Scientist: The binder covers a largely helical patch of the target, the YdaS/YdaT antitoxin from Pseudomonadota, where leucines and tryptophans lie among charged residues.

The target is: MNLNQYLNEIENSNRFAKRIGVPLPSVSHWRHNKRQVPLAKALLIESATNGLVTRKELRPDDWQTWWPELAKKEQTDSEKAA

The starting binder is: SLEAEKAAGLAIAAALLSEFRKLGLSPEDDAESKRLVSEFIDTFDKVEDAIKKGKVPKPADFKQLAKLLKQMKKQRRELDAQRAQNGQHHQ

Here is the predicted structure of the unmutated complex.
């Protein structure tokens, strides 16, 4: 799921911001795609949401650059599924 | 060359980020874990910002991230040891 869906359906943005130790305006900017989520924050968000909001979802344009091991795993899984 | 230095900086940053993820410290574990996670994130954001601007990250920031990872490894061991000690105390 994306971050906006998570904050609407699972945990409100004010509680989420306090829980992960970030300013509420930052969460607002990320959920509305107004700012890129920083790499370390993307990992923190993925962990804090128990994987419901993934680092790939948070960094759709460059996740392969930063997590090439994840890209290799998905390629291998796709080949096995075929 | 400057391009080689940028590529090396990205590779080092990616490796440090991978180590951070593997350690699995949570800011919810205790105050020391919260401090270490916070400091790593703040320092890593500086490294990412430099790369984003087409610059080579400062060596001091890489050194600080490595130092924080050593402290995080120690904190992981201390949390695990406290759990084991508390278990023996109740027995």

How do they meet?

Colleague: Binder helices 1 and 2 and their connecting loop cover the target's Leu39, Ala40, Leu43, Leu44, Trp66 and Trp67, with salt bridges around the edge. Every structure and binding effect here is a computer prediction, not a measurement.

Scientist: One variant changes Arg21 to Gln, Glu28 to Gln and Lys52 to Glu. Arg21, in helix 1, touches the target's Leu43 and pairs with its Glu46, but sits near its Arg55. Glu28 pairs with target Arg19, and Lys52 hydrogen-bonds to target Gln36. What happens?

Colleague: It ranks worse than the start. Gln21 hydrogen-bonds to Arg55, Gln28 only grazes Arg19, and Glu52 keeps Gln36 and pairs with the target's Arg59, though near its Asp62. Lost salt bridges and new repulsion may outweigh the gains, but no single replacement can be blamed.

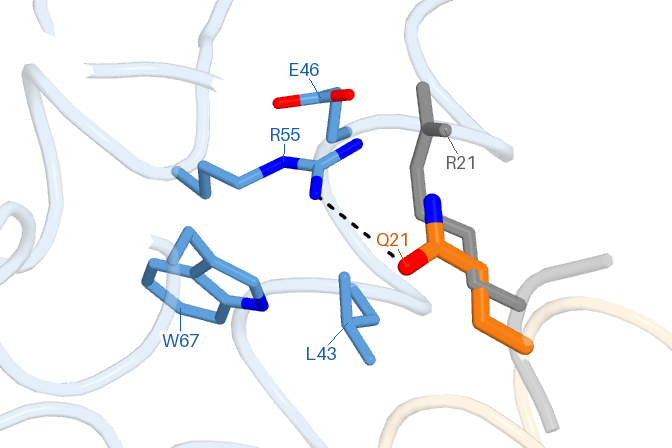
Arg21 to Gln near Leu43, Glu46 and Arg55, with the old side chain gray, the new one orange and target residues blue. The close-ups each come from a single predicted structure, whose polar contacts are dashed; the discussion ignores those that don't recur across predictions.

Scientist: And Arg21 to Asp alone, reversing the charge beside target Arg55?

Colleague: Predicted binding is improved, making this the running best. Asp21 still touches Leu43 and forms a salt bridge with Arg55. Turning repulsion into attraction seems worth losing the Glu46 pairing and binder Ile51's contact with target Trp66.

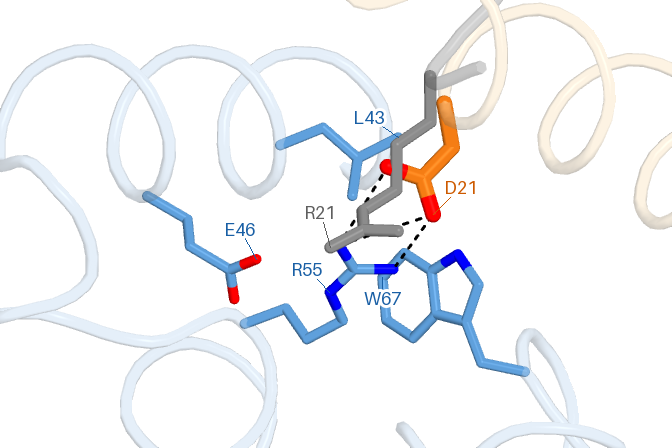
Arg21 to Asp beside the target's Leu43, Glu46 and Arg55.

Scientist: What about Gly24 to Asn, in the loop, where the glycine has no steady target contact?

Colleague: That variant ranks far lower, with no reliable binding arrangement. Contacts don't explain it. Glycine allows backbone angles that most residues disfavor, so perhaps this turn depends on it.

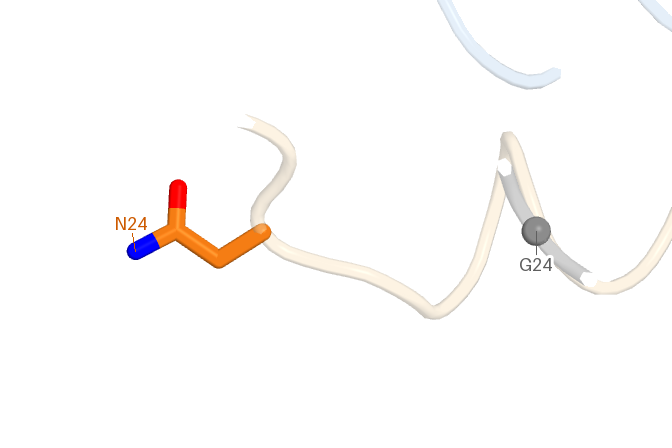
Gly24 to Asn, laid onto the earlier design's pose, with no target residue close enough to draw.

Scientist: Take Glu28 to Asp, Asp45 to Glu and Glu48 to Leu together. Glu28 pairs with target Arg19, and Asp45, in helix 2, with target Lys41. Glu48 rests against the target's Pro38 and Leu39, hydrogen-bonds to the Leu39 backbone and pairs with Arg59.

Colleague: The combination is expected to hurt badly, and the binder cannot be placed with confidence. Two replacements only alter an acid's reach, while Leu48 removes a carboxylate with several partners. That makes it a suspect, though this variant doesn't isolate it.

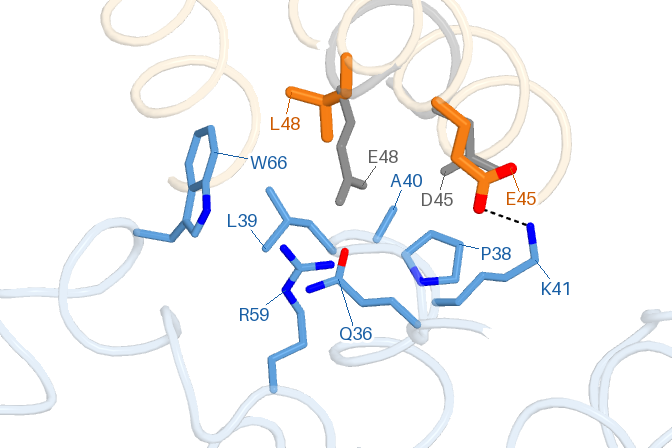
Glu48 to Leu and Asp45 to Glu near the target's Pro38, Leu39, Lys41 and Arg59.

Scientist: Asp21 touches the target's Leu43 as well as pairing with Arg55. How does Asp21 to Leu fare?

Colleague: The modelled interface deteriorates sharply. Leu21 keeps the Leu43 contact but cannot form the salt bridge. Binder Ile51 regains Trp66, while binder Ala14, Ile41 and Phe44 lose target Trp66, Leu44 and Ala40, respectively. The charge pair may help seat both helices.

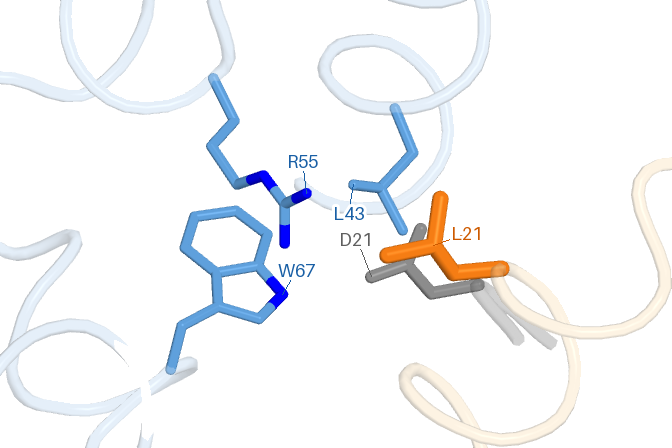
Asp21 to Leu beside the target's Leu43, Arg55 and Trp67.

Scientist: Next door, the binder's Phe20 lies against target Leu43. Suppose we change Phe20 to Glu.

Colleague: It ranks far worse, and no dependable pose emerges. A carboxylate is probably costly where an aromatic ring covered a nonpolar surface.

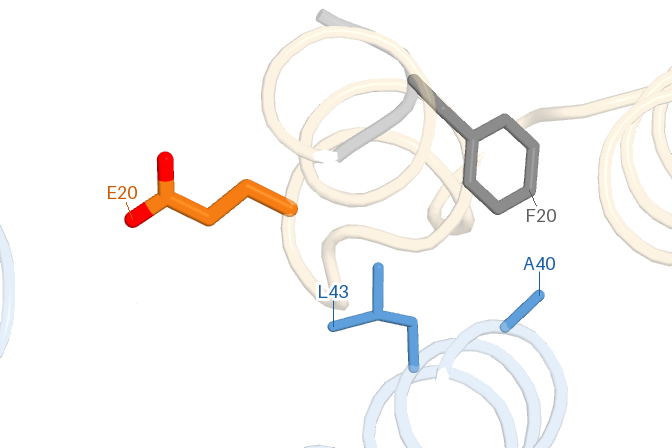
Phe20 to Glu, laid onto the earlier design's pose, near target Ala40 and Leu43.

Scientist: And Phe20 to Ser, putting something small and neutral against Leu43?

Colleague: Predicted binding is greatly reduced here too, with the placement again uncertain. Unwanted charge therefore can't be the whole explanation. Both replacements remove hydrophobic bulk, which may support the binder's own fold as well as covering Leu43.

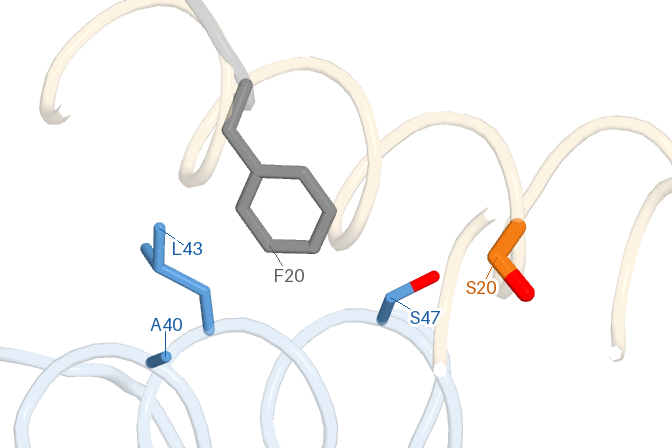
Phe20 to Ser, laid onto the earlier design's pose, near target Ala40, Leu43 and Ser47.

Scientist: Another variant has Asp21 to Val, Lys55 to Glu and Lys73 to Arg. Asp21 meets target Leu43 and Arg55, while neither binder lysine has a steady target contact.

Colleague: This one falls far below the running best in the ranking. Val21 touches Leu43 without a salt bridge, and the other new residues remain off the interface. Losing the Arg55 pairing is the likeliest cause, as with leucine, although the other replacements could contribute.

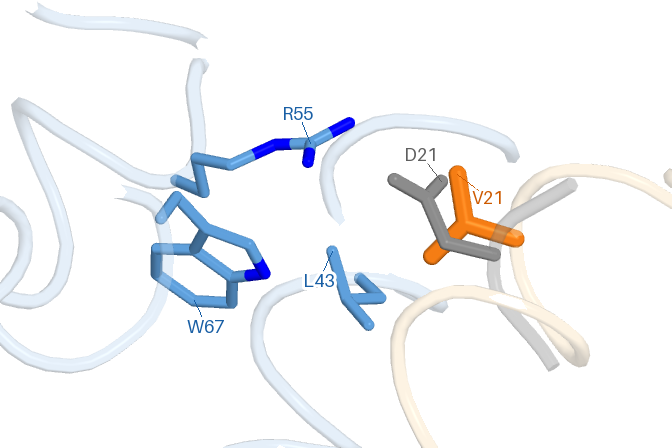
Asp21 to Val beside the target's Leu43, Arg55 and Trp67.

Scientist: What of Ala14 to Lys, Pro27 to Lys and His89 to Gln? Ala14, in helix 1, touches target Trp66, and Pro27, in the loop, touches target Leu44. His89, in helix 3, has no steady partner on the target.

Colleague: Together they are expected to help, and all three carry forward into the running best. Lys14 reaches the target's Thr65 as well as Trp66, Lys27 just brushes its Ser47, and Gln89 stays clear. The backbone of binder Ser26 gains a hydrogen bond to Ser47, while Glu28 loses its salt bridge to Arg19. A longer side chain over Trp66 or a resettled loop could be responsible, but their effects can't be separated.

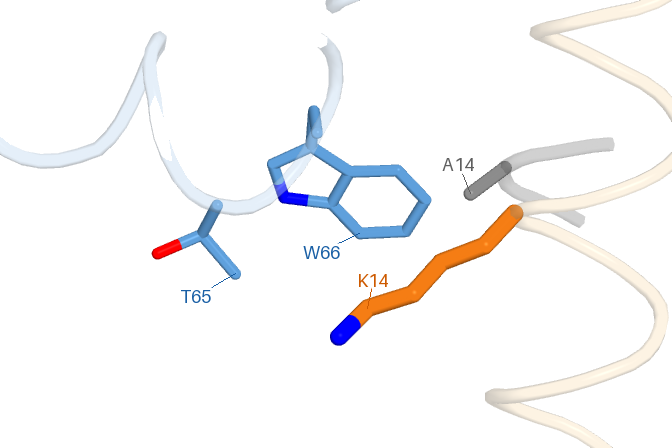
Ala14 to Lys beside the target's Thr65 and Trp66.

Scientist: With Lys14 lying on target Thr65 and Trp66, what does Lys14 to Met do?

Colleague: Predicted binding is essentially unchanged, so the lysine stays. Met14 touches the target's Trp66 and Pro68, and the Ser26 hydrogen bond disappears. Both side chains can lay a long, flexible stem against the tryptophan, which suggests the positive charge is dispensable.

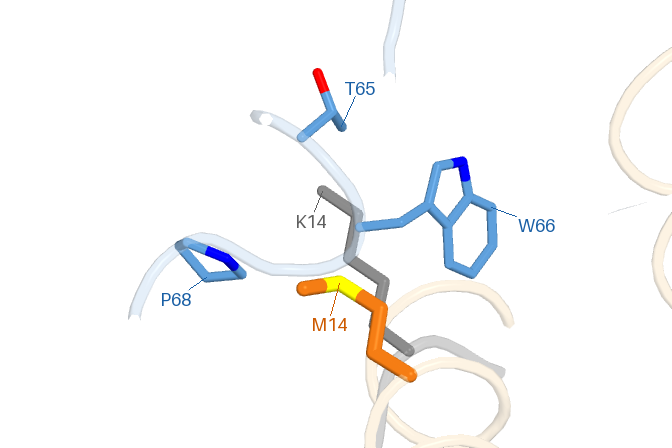
Lys14 to Met beside the target's Thr65, Trp66 and Pro68.

Scientist: How about Asp21 to Met, at the position that meets target Leu43 and Arg55?

Colleague: That ranks much lower. Met21 keeps Leu43, but the salt bridge goes, as does binder Ser26's hydrogen bond to target Ser47. Leucine, valine and methionine differ in shape, yet all touch Leu43, so the shared shortcoming appears to be the missing negative charge.

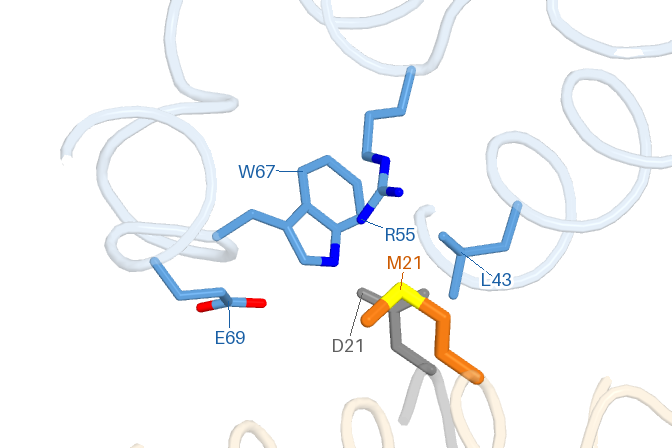
Asp21 to Met near the target's Leu43, Arg55 and Trp67.

Scientist: In helix 2, consider Phe44 to Trp, Glu48 to Leu and Lys52 to Gln. Phe44 sits on the target's Leu39 and Ala40, Glu48 engages its Pro38, Leu39 and Arg59, and Lys52 hydrogen-bonds to its Gln36.

Colleague: Predicted binding is severely reduced, and the complex has no trustworthy geometry. The larger ring might crowd Leu39 and Ala40, and Leu48 cannot make glutamate's polar bonds. With three changes along one face, the cause remains open.

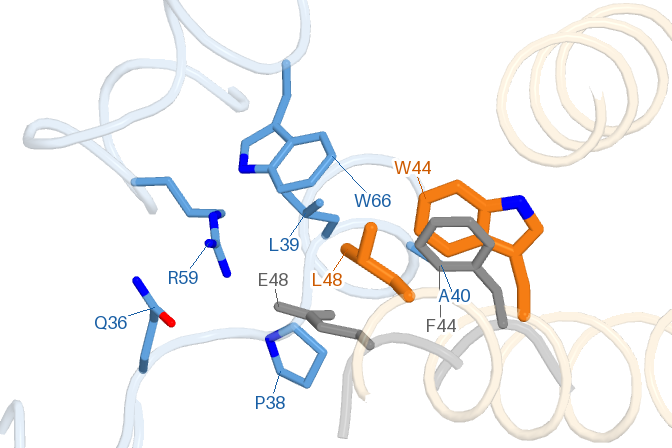
Glu48 to Leu and Phe44 to Trp near the target's Pro38, Leu39, Ala40 and Arg59.

Scientist: The binder's Thr43, also in helix 2, has no steady target contact. What follows from Thr43 to Arg?

Colleague: The variant ranks far worse, and the binder adopts a different pose. Binder Arg43 makes no steady contact either, so direct interactions offer no explanation. A long, charged side chain might disturb how the binder's helices fit together.

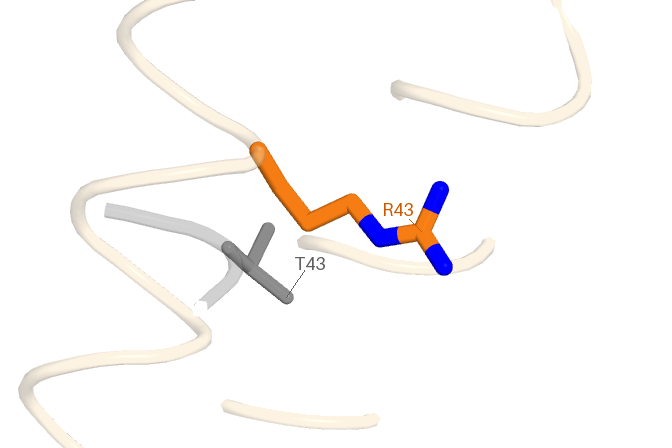
Thr43 to Arg, with the old binder laid onto the new pose and no target residue close enough to draw.

Scientist: Back in the loop, Ser26 hydrogen-bonds through its backbone to target Ser47. And if we change Ser26 to Leu?

Colleague: The modelled interface improves, and this becomes the running best. Leu26 keeps that bond, which needs no serine hydroxyl, and settles against the target's Leu43 and Leu44. The gain probably comes from burying more nonpolar surface without giving up a polar contact.

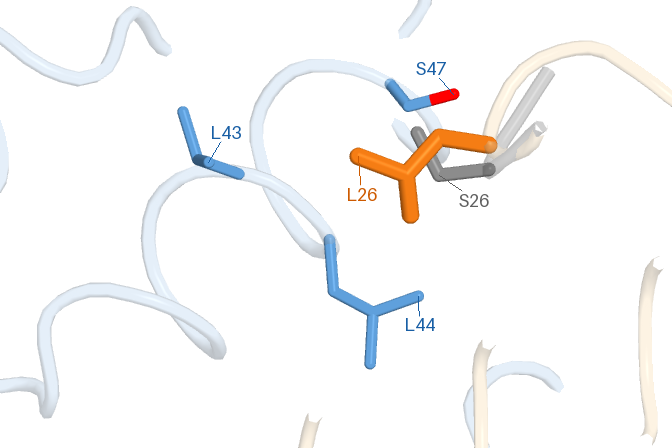
Ser26 to Leu beside the target's Leu43, Leu44 and Ser47.

Scientist: Now Leu26 to Gln, with Gln75 to Arg and Arg76 to Lys. Leu26 meets target Leu43, Leu44 and Ser47, while the other two, in helix 3, lack steady target contacts.

Colleague: This set is expected to hurt. Gln26 only skims those three residues and the backbone hydrogen bond is gone, while Arg75 and Lys76 stay off the interface. A polar amide plausibly suits the leucine patch less well, though it isn't tested alone.

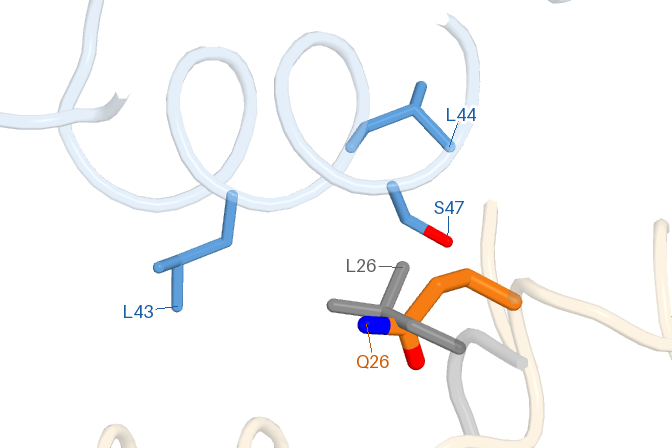
Leu26 to Gln beside the target's Leu43, Leu44 and Ser47.

Scientist: What about Glu48 to Leu by itself? The glutamate touches target Pro38, hydrogen-bonds to the Leu39 backbone and pairs with Arg59.

Colleague: It ranks much lower. Leu48 touches Leu39 and Trp66, but both polar bonds vanish, and the binder's Leu10 and Ala13 lose Trp66. Binder Lys14 gains a hydrogen bond to target Thr65's backbone, Asp42 pairs with target Lys41, and Asp45 touches target Pro38, evidently without compensating. The carboxylate seems to anchor this end, and its loss could account for both earlier Leu48 variants.

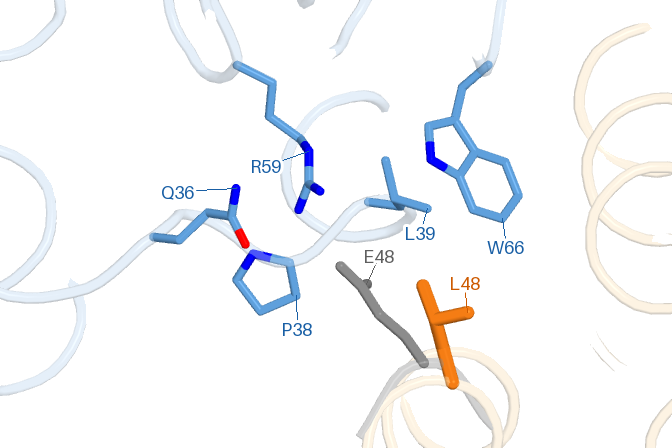
Glu48 to Leu near the target's Pro38, Leu39, Arg59 and Trp66.

Scientist: The binder's Ile41, in helix 2, nestles against target Ala40, Lys41 and Leu44. How does Ile41 to Lys come out?

Colleague: The modelled interface deteriorates greatly. The new lysine still touches Ala40 and Leu44, but no longer the target's Lys41. It likely suffers from bringing positive charge to a mostly nonpolar spot beside another lysine.

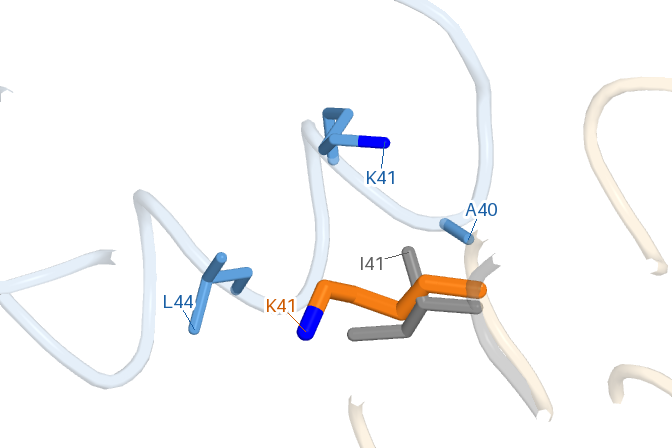
Ile41 to Lys beside the target's Ala40, Lys41 and Leu44.

Scientist: And Ala13 to Tyr, Asp21 to Met and Asp45 to Tyr? Ala13 touches target Trp66, Asp21 meets Leu43 and pairs with Arg55, and Asp45 pairs with target Lys41.

Colleague: They are expected to hurt considerably, with no convincing docked arrangement. Two salt-bridging acids are removed, and Tyr13 may crowd Trp66. Met21 alone already ranks far lower, so this says little about either tyrosine.

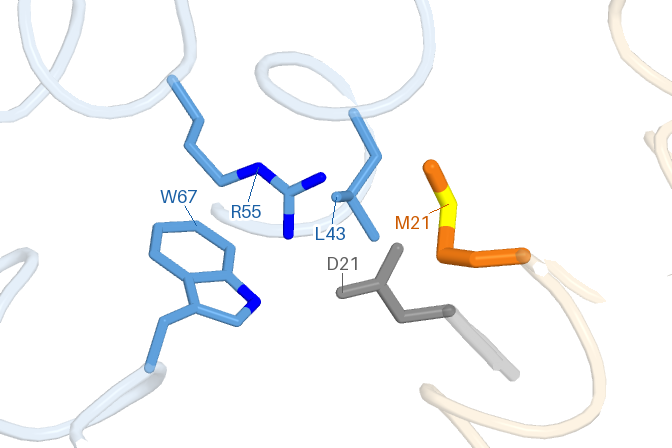
Asp21 to Met near the target's Leu43, Arg55 and Trp67.

Scientist: Which design comes out on top?

Colleague: The one carrying Ala14 to Lys, Arg21 to Asp, Ser26 to Leu, Pro27 to Lys and His89 to Gln. It ranks far higher than the start, and its interface is predicted with confidence.

Its sequence is: SLEAEKAAGLAIAKALLSEFDKLGLLKEDDAESKRLVSEFIDTFDKVEDAIKKGKVPKPADFKQLAKLLKQMKKQRRELDAQRAQNGQQHQ

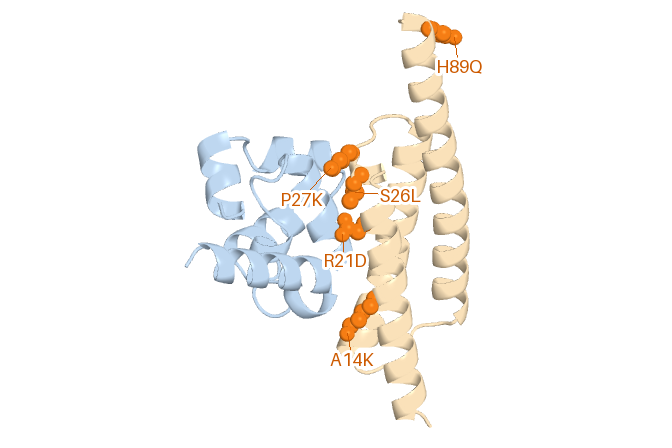
The final complex, with the target pale blue, the binder pale orange and side chains that differ from the start as orange spheres.

Scientist: So what does this target want from a binder?

Colleague: The predictions favor a hydrophobic center flanked by well-placed acids. The binder's Leu17, Phe20, Leu26, Ile41 and Phe44 cover the target's Leu39, Ala40, Leu43 and Leu44. Binder Leu10, Ala13 and a long side chain at 14, lysine or methionine, cover target Trp66.

Among the polar contacts, the evidence is clearest for Asp21 facing target Arg55, and Glu48 facing target Arg59 and the Leu39 backbone. Asp45 with target Lys41 and Lys52 with target Gln36 persist, though neither is changed alone. The predictions argue against hydrophobic replacements at binder positions 21 and 48, and against polar or charged ones at 20, 41 and probably 26. They also favor keeping the binder's Gly24 and Thr43, even though neither steadily touches the target.